Design review of a nanobody against a glyoxalase-like protein

The nanobody covers a helix, the neighbouring strand and nearby loops of a glyoxalase-like domain-containing protein from unclassified Chloroflexota. This surface combines small hydrophobic side chains and accessible backbone with scattered charges. All structures and binding effects described here are computed, and none has been measured.

Target sequence: MSLRVLEVVIDCADHGSVVEFWAAALGYERQEVNEQYVGLVPPQPATPGRPPILFQKVPEPKVVKNRVHLDLAGDVMADEVARLVGLGATVIAERSLGALTWTVMADPAGNEFCVSGG

Starting nanobody sequence: QVQLQESGGGLVQPGGSLRLSCAASGRTTGVANRSWFRQAPGKEREFVAVAAVVIDKTFYADSVQGRFTVSRDDAKNTVYLQMNSLKPEDTAVYYCAIDLRLEDGSSTRYWGQGTQVTVSA

Predicted starting complex, target first:
């Protein structure tokens, strides 16, 4: 077995607000590739759990909830939710499983993701 | 598509209070967030507080936690910011914002024109 997760690919309509959002949200650096692709890479030095993200322009619009989403953790969930709203995210739901809680959010392009505490 | 009108700004002494209001008109469906930002002279606009409409919860920047309270009156399409224990560093133009979710799931943020708050002896 030799497969490993290299990066996360996100389809998008353009490399505007959604790329800027994720760069700021994760502290990632933007890397231009070509007209179809823009990358976001973690700052050096490399740390575990911070895969690069590649944004691929596609003609298809998003029409339904994503079946794959990022599941993010921060030190204090409420502080991270507030920060992400400031950057352009919207709050969709709050969920729980036993004592675990998390907030479901959408980026400016409508891609759903989750935020939990540390 | 939506128009925002802020009011309630003014001059206040340190330790005082002000209440800002922001009424929305036009399209009022698809509202996700009602929020407040501020911009001090020579600084970037910064987040202050949000009412997350869908889950009916509020979130605050660290600098205002415990002093400011955001609330809403849905019947009037209005969001409020109660500002207590004001400090000189709270001096800024305060902007309200509304995030609307569009049919494709994306969101657009609309801004008010701003209201000046000055905290000075």
């Amino acid at each position: 077995m030799s497969l490993r997760v290299l990066e996360v690919v996100i389809d998008c309509a353009d490399h505007g607000s959604v790329v800027e959002f994720w760069a700021a949200a994760l502290g990632y650096e933007r890397q231009e590739v070509n007209e179809q692709y823009v990358g976001l890479v973690p700052p050096q030095p490399a740390t575990p759990g911070r895969p690069p993200i590649l944004f691929q322009k596609v003609p298809e619009p998003k029409v339904v909830k994503n079946r794959v989403h990022l599941d993010l953790a921060g030190d204090v969930m409420a502080d991270e939710v507030a920060r992400l709203v400031g950057l352009g995210a919207t709050v969709i739901a709050e969920r729980s499983l036993g004592a675990l809680t998390w907030t479901v959010m959408a980026d400016p392009a409508g891609n759903e993701f989750c935020v939990s505490g540390g | 598509q939506v128009q925002l009108q802020e009011s309630g700004g003014g001059l206040v002494q340190p330790g005082g209070s002000l209440r800002l209001s922001c009424a929305a008109s036009g399209r009022t469906t698809g509202v996700a967030n009602r929020s407040w930002f501020r911009q001090a002279p020579g600084k970037e606009r910064e987040f202050v507080a949000v009412a997350a409409v869908v889950i009916d919860k509020t979130f605050y920047a660290d600098s205002v936690q415990g002093r400011f309270t955001v609330s809403r009156d849905d019947a009037k399409n209005t969001v409020y910011l109660q500002m207590n224990s004001l400090k000189p560093e709270d001096t800024a133009v305060y902007y309200c914002a509304i995030d609307l979710r569009l049919e494709d799931g994306s969101s657009t943020r609309y801004w008010g024109q701003g209201t000046q708050v000055t905290v000075s002896a």

Residues are numbered sequentially along each chain, without an antibody numbering scheme. At the start, binder Phe37, Phe47, Val50 and Phe59 cover the target helix between Ala78 and Gly86. CDR1 and CDR2 meet the target stretch from Ala89 to Glu94, and CDR3 extends to target Pro108 and Ala109. Each step makes substitutions in the binder and is compared with the template, the best design up to that point.

Step 1. N33V/R101T/D104Q alters CDR1 and CDR3. Binder Asn33 hydrogen-bonds to the backbone of target Ala89 and rests against Thr90, binder Arg101 touches target Ile92, and binder Asp104 only grazes target Lys62 and Ala109. The modelled interface deteriorates sharply, and the variant is dropped. It has no reliable placement on the target. Valine cannot make the asparagine's side-chain hydrogen bond and threonine lacks arginine's reach, but their effects cannot be separated.

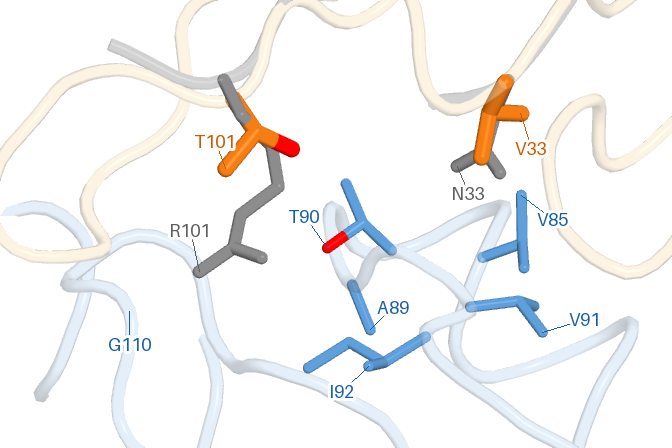
N33V and R101T near target Ala89, Thr90 and Ile92, with the variant laid onto the earlier pose, old side chains in gray, new ones in orange and target residues in blue. Here and below, any dashes link polar atoms that lie close in one sampled model; the text goes by what most predictions agree on, which may be fewer bonds.

Step 2. R101N changes only the CDR3 arginine that lies against target Ile92. Predicted affinity decreases greatly, so the starting design remains the template. No dependable binding geometry emerges. Arginine's length or charge probably matters, although one contact with an isoleucine does not explain so large an effect.

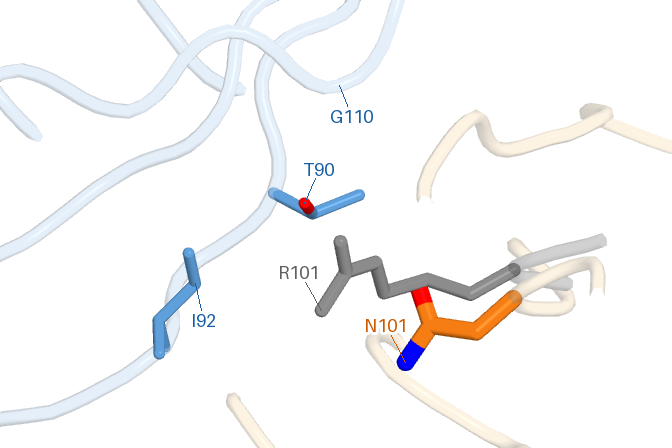
R101N beside target Thr90, Ile92 and Gly110.

Step 3. F59R/D104N replaces the CDR2 phenylalanine covering target Ala78, Val81 and Ala82, along with the peripheral binder Asp104. The pair is predicted to be severely damaging and is not kept. The binder's position becomes uncertain. A charged group plausibly suits this hydrophobic helix face poorly, though the second substitution may contribute.

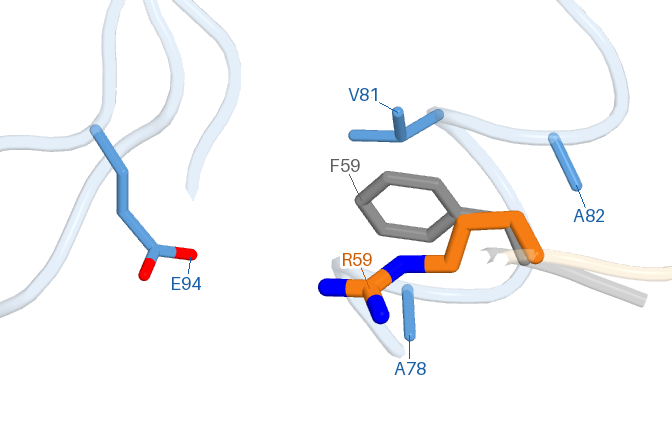
F59R with target Ala78, Val81, Ala82 and Glu94.

Step 4. A32Y/S106F/R109Y introduces three aromatic rings. In the template, binder Ala32 touches target Thr90, binder Ser106 touches target Ala109, and binder Arg109 hydrogen-bonds to the backbone of target Val85 and Gly86. This variant is expected to be a far weaker binder and is set aside. The model cannot place it with confidence. Crowding where small residues sat and loss of the arginine's hydrogen bonds are both possible causes.

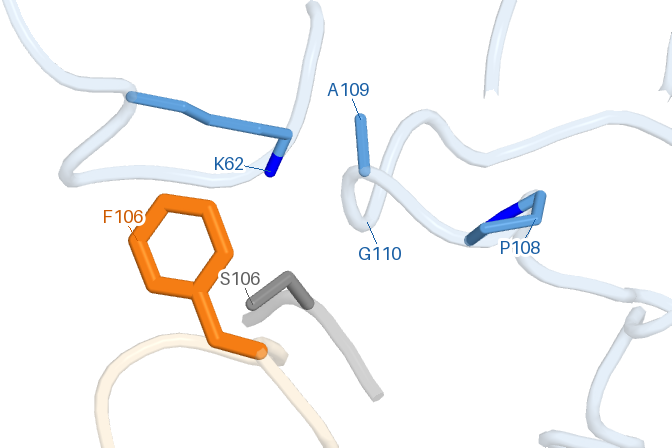
S106F near target Pro108, Ala109 and Gly110, with the variant laid onto the earlier pose.

Step 5. A32L/V54N acts along the target strand, where binder Ala32 meets Thr90 and binder Val54 makes only glancing contact with Val91 and Ile92. The modelled interface improves, and this design becomes the template. Binder Leu32 reaches both target Thr90 and Ile92, while binder Asn54 hydrogen-bonds to the Ile92 backbone. Binder Asn33 shifts its hydrogen bond from target Ala89 to Val91, and binder Arg109 gains contact with target Gly88, although binder Ser106 and Ser107 lose their hold on the target's Pro108–Ala109 loop. The strand seems to reward hydrophobic cover combined with polar partners for its backbone, but neither substitution is tested alone.

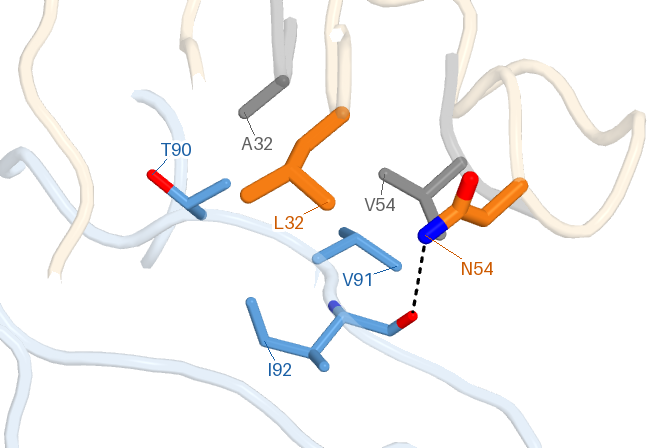
A32L and V54N along target Thr90, Val91 and Ile92.

Step 6. R109N shortens a CDR3 residue that now hydrogen-bonds to the backbone of target Val85 and Ala89 and lies over Gly88. The variant is predicted to bind worse, and the template keeps its arginine. Binder Asn109 finds no lasting contact, and binder Phe37 loses target Gly86. An unfavorable approach between binder Asp62 and target Asp79 also disappears, without making up the loss. Backbone carbonyls at the end of a helix are good partners for arginine, and asparagine is probably too short to reach them.

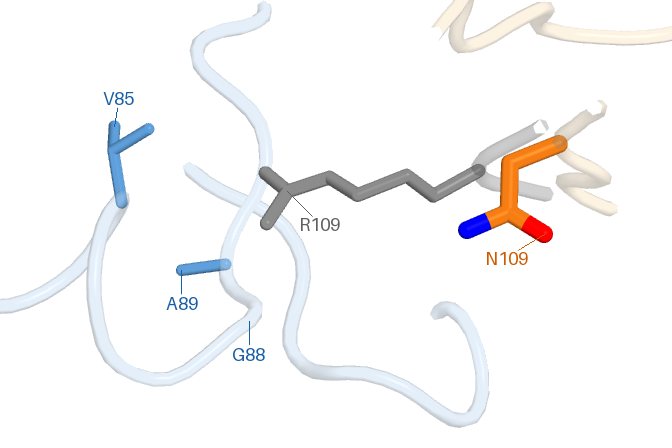
R109N near target Val85, Gly88 and Ala89.

Step 7. S107T adds a methyl group to a CDR3 serine that only brushes target Thr90, Ala106, Pro108 and Gly110. Predicted affinity increases, and the substitution is carried forward. Binder Thr107 forms a hydrogen bond to the backbone of target Asp107. Threonine retains the hydroxyl, and its branching may hold the residue in a better orientation for bonding.

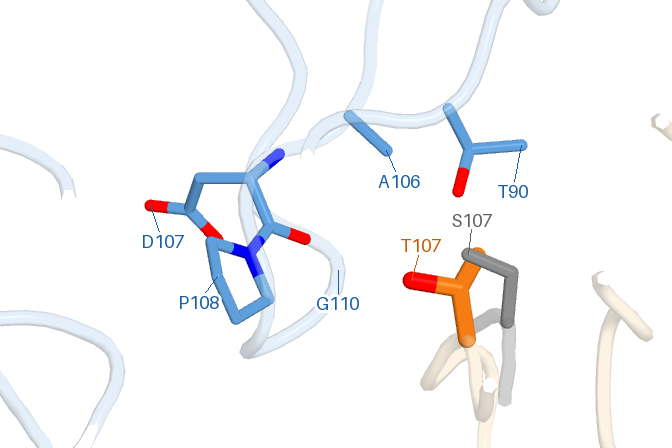
S107T among target Thr90, Ala106, Asp107, Pro108 and Gly110.

Step 8. R101Y replaces an arginine that, in the current template, forms a salt bridge with target Glu112 and sits near the like-charged target Lys62. The modelled interface deteriorates, so Arg101 stays. Binder Tyr101 leans on target Ile92 and the backbone of binder Gly105 bonds to target Lys62, but the salt bridge and the hydrogen bond from binder Thr107 to target Asp107 are gone. Those losses apparently outweigh the new contacts and the relief of charge repulsion.

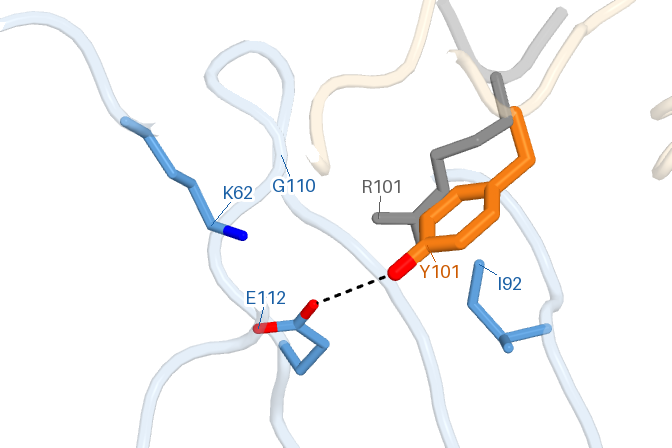
R101Y with target Lys62, Ile92, Gly110 and Glu112.

Step 9. V50I/D104Q lengthens two side chains: binder Val50, which rests on target Val85, and binder Asp104, which skims target Lys62 and Val63. The combination is predicted to be strongly damaging and is discarded. Binder Ile50 still meets target Val85, and binder Gln104 stays at the fringe of target Val63, Val64 and Lys65. Elsewhere, binder Leu32 and Asn33 lose target Thr90, and binder Ile55 loses target Val91. Extra bulk against the helix may lift the binder off the strand, though a shift driven by Gln104 is also possible.

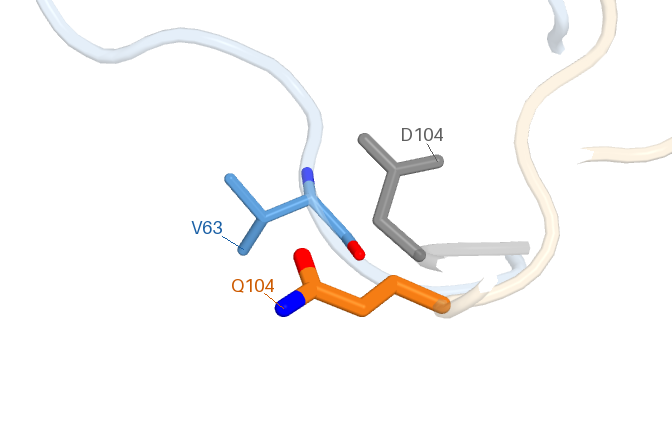
D104Q near target Val63, with the old binder laid onto the new pose.

Step 10. A52L/R101K changes the CDR2 alanine against target Val91 and the arginine paired with target Glu112. The variant is predicted to bind much worse, leaving the template unchanged. No well-defined complex is obtained, even though lysine preserves the positive charge. Leucine may be too large for the space over target Val91, or lysine may fail to reproduce arginine's reach and bonding geometry.

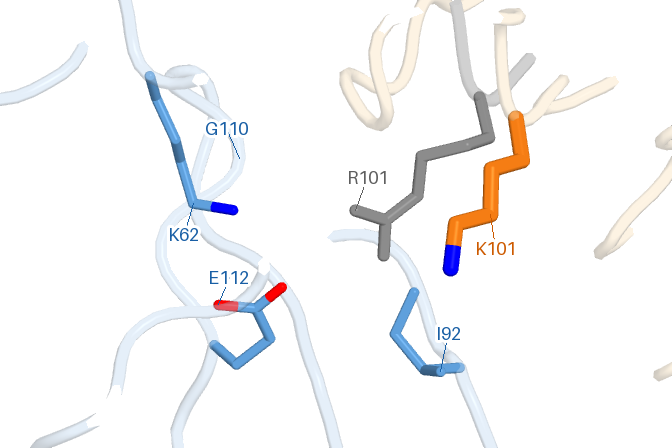
R101K with target Lys62, Ile92, Gly110 and Glu112.

Step 11. A52P/L102G/G105K combines one CDR2 substitution with two in CDR3. Binder Ala52 touches target Val91, binder Leu102 has no persistent partner, and binder Gly105 only just reaches target Lys62 and Gly110. The result is expected to be a stronger binder and takes over as the template. Binder Pro52 keeps the Val91 contact, Gly102 remains free of the target, and Lys105 lies along target Val64 and Lys65. Binder Arg101, Asp104 and Thr107 gain packing with target Glu112, Val63 and Gly110, respectively, while binder Leu32 gives up target Ile92 and binder Ile55 gives up target Val91. Glycine may let CDR3 settle more closely, lysine probably contributes through its hydrocarbon stem, and proline may stiffen CDR2. The gain can be assigned only to the three together.

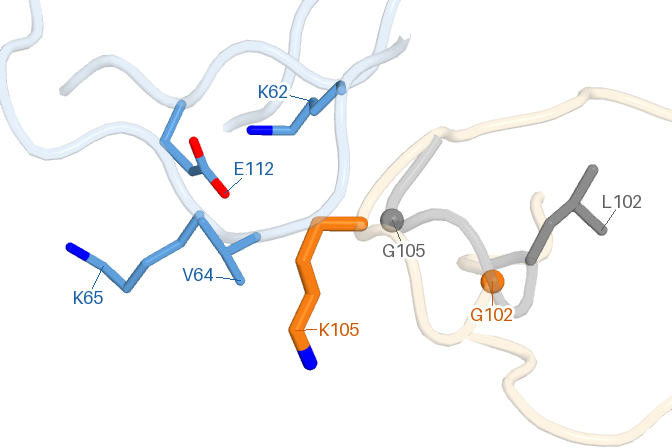
G105K and L102G with target Lys62, Val64, Lys65 and Glu112.

Step 12. F59D/R101G/R109G removes the binder's ring over target Ala78, Val81 and Ala82, its salt bridge to target Glu112, and its hydrogen bonds to target Val85 and Ala89. Predicted affinity decreases steeply, and none of the three is retained. The model gives no trustworthy arrangement of the two proteins. This fits the earlier single substitutions of each arginine, and aspartate also brings a charge to a hydrophobic patch close to target Asp79.

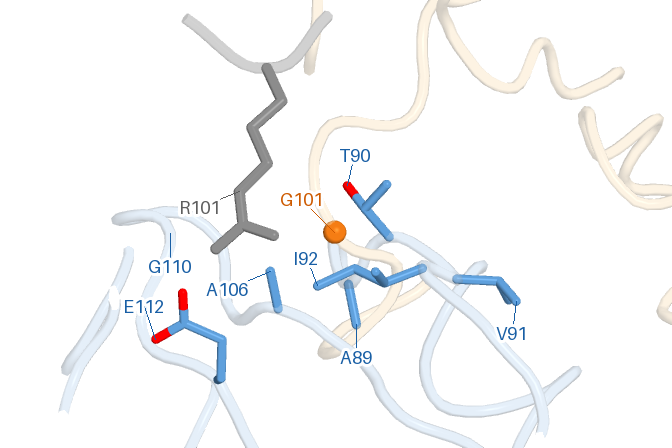
R101G near target Ile92, Gly110 and Glu112, with the variant laid onto the earlier pose.

Step 13. F59L changes only the phenylalanine spanning target Ala78, Val81 and Ala82. It is predicted to be tolerated, with essentially no change, and the template keeps Phe59. Binder Leu59 retains just the contact with target Val81. Hydrophobic cover of that valine may be what matters most here, which is consistent with the poor predictions for variants carrying arginine or aspartate at this position.

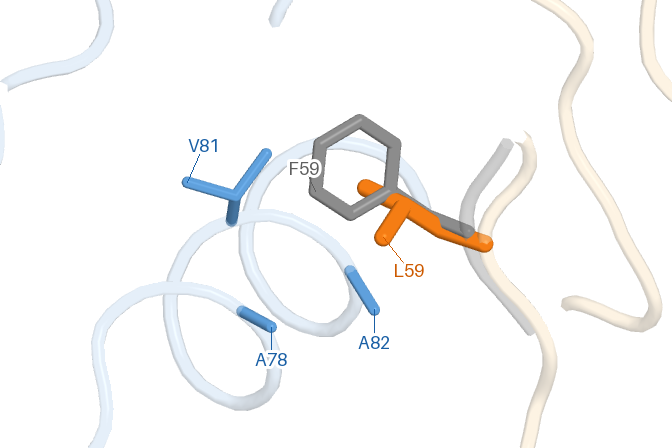
F59L against target Ala78, Val81 and Ala82.

Step 14. N33H/D104W puts rings at two binder positions. Asn33 lies against target Thr90 and Val91 and bonds to the Val91 backbone, while Asp104 now contacts target Val63. The modelled interface deteriorates greatly, and the pair is rejected. The binder no longer has a credible docking position. Histidine may not reproduce the compact amide's hydrogen bond, and tryptophan may crowd the target loop; either could be responsible.

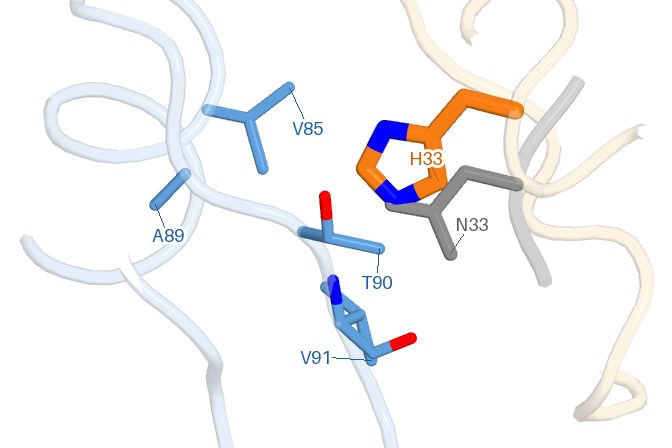
N33H near target Val85, Ala89, Thr90 and Val91.

Step 15. D99H/R109K alters binder Asp99, which touches and hydrogen-bonds to target Thr90, and binder Arg109, which bonds to the backbone of target Val85 and Ala89. The variant is expected to be a much weaker binder and goes no further. Its placement is too uncertain for contacts to be read. Lysine may bridge two backbone sites less well than arginine's broad guanidinium group, and histidine changes both shape and charge beside target Thr90.

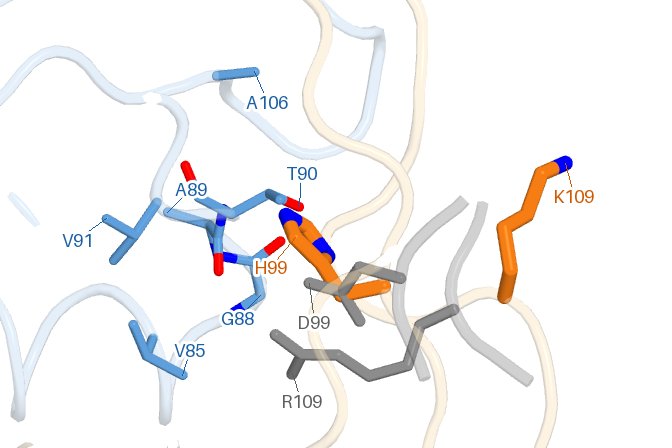
D99H and R109K near target Val85, Gly88, Ala89 and Thr90, with the variant laid onto the earlier pose.

Step 16. D99F/R101Y/D104S replaces three charged CDR3 residues: Asp99 at target Thr90, Arg101 at target Glu112, and Asp104 at target Val63. The design is predicted to bind far worse, and the template stands. Binder Phe99 covers target Ala89 and Thr90, and binder Tyr101 contacts target Ile92, Ala106 and Glu112, hydrogen-bonding to the last. Binder Ser104 only skirts the target loop. New hydrogen bonds appear elsewhere, but binder Leu32 loses target Thr90, binder Thr107 loses its packing with target Gly110, and binder Arg109 loses its bond to target Val85. As in step 8, aromatic contact does not seem to replace the salt bridge, and here the hydrogen bond from position 99 is missing too.

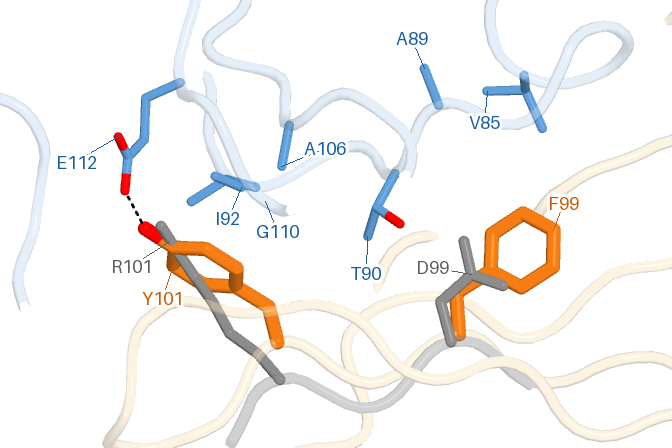
R101Y and D99F with target Ala89, Thr90, Ile92, Ala106 and Glu112.

The best design is the template from step 11, carrying A32L/A52P/V54N/L102G/G105K/S107T. It is predicted to bind far better than the starting nanobody, and its interface is modelled with confidence.

Final nanobody sequence: QVQLQESGGGLVQPGGSLRLSCAASGRTTGVLNRSWFRQAPGKEREFVAVAPVNIDKTFYADSVQGRFTVSRDDAKNTVYLQMNSLKPEDTAVYYCAIDLRGEDKSTTRYWGQGTQVTVSA

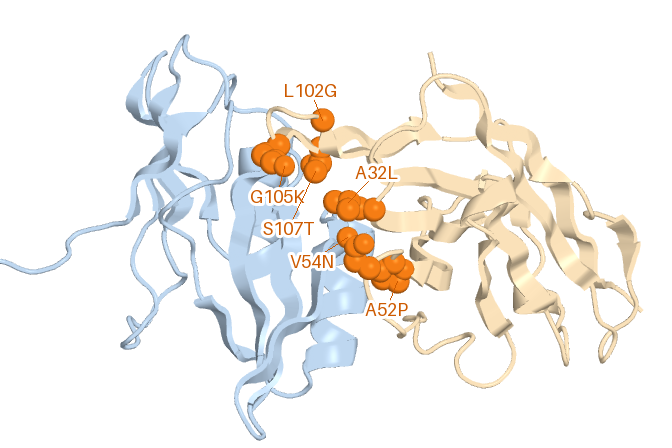
The whole final complex, with the target in pale blue, the binder in pale orange and side chains that differ from the start as orange spheres.

The predictions favor hydrophobic cover on the target helix, supplied by binder Phe37, Phe47, Val50 and either phenylalanine or leucine at 59. Along the target strand they favor leucine at binder position 32, a compact residue such as proline at 52, and asparagines at 33 and 54 to bond with the backbone. Binder Asp99 at target Thr90 and the salt bridge from binder Lys57 to target Glu94 complete that region, although Lys57 is never varied.

In CDR3, single substitutions give the clearest support to Arg101, which pairs with target Glu112, Arg109, which reaches the backbone at the helix end, and Thr107, which bonds to the backbone of target Asp107. Gly102 and Lys105 are favored as part of a group that extends contact to the target's Val63–Lys65 loop. The predictions argue against replacing either arginine. More tentatively, because those substitutions never occur alone, they also argue against charge at binder position 59, replacement of Asp104, extra bulk at 50, leucine at 52, and rings at 33 or 99.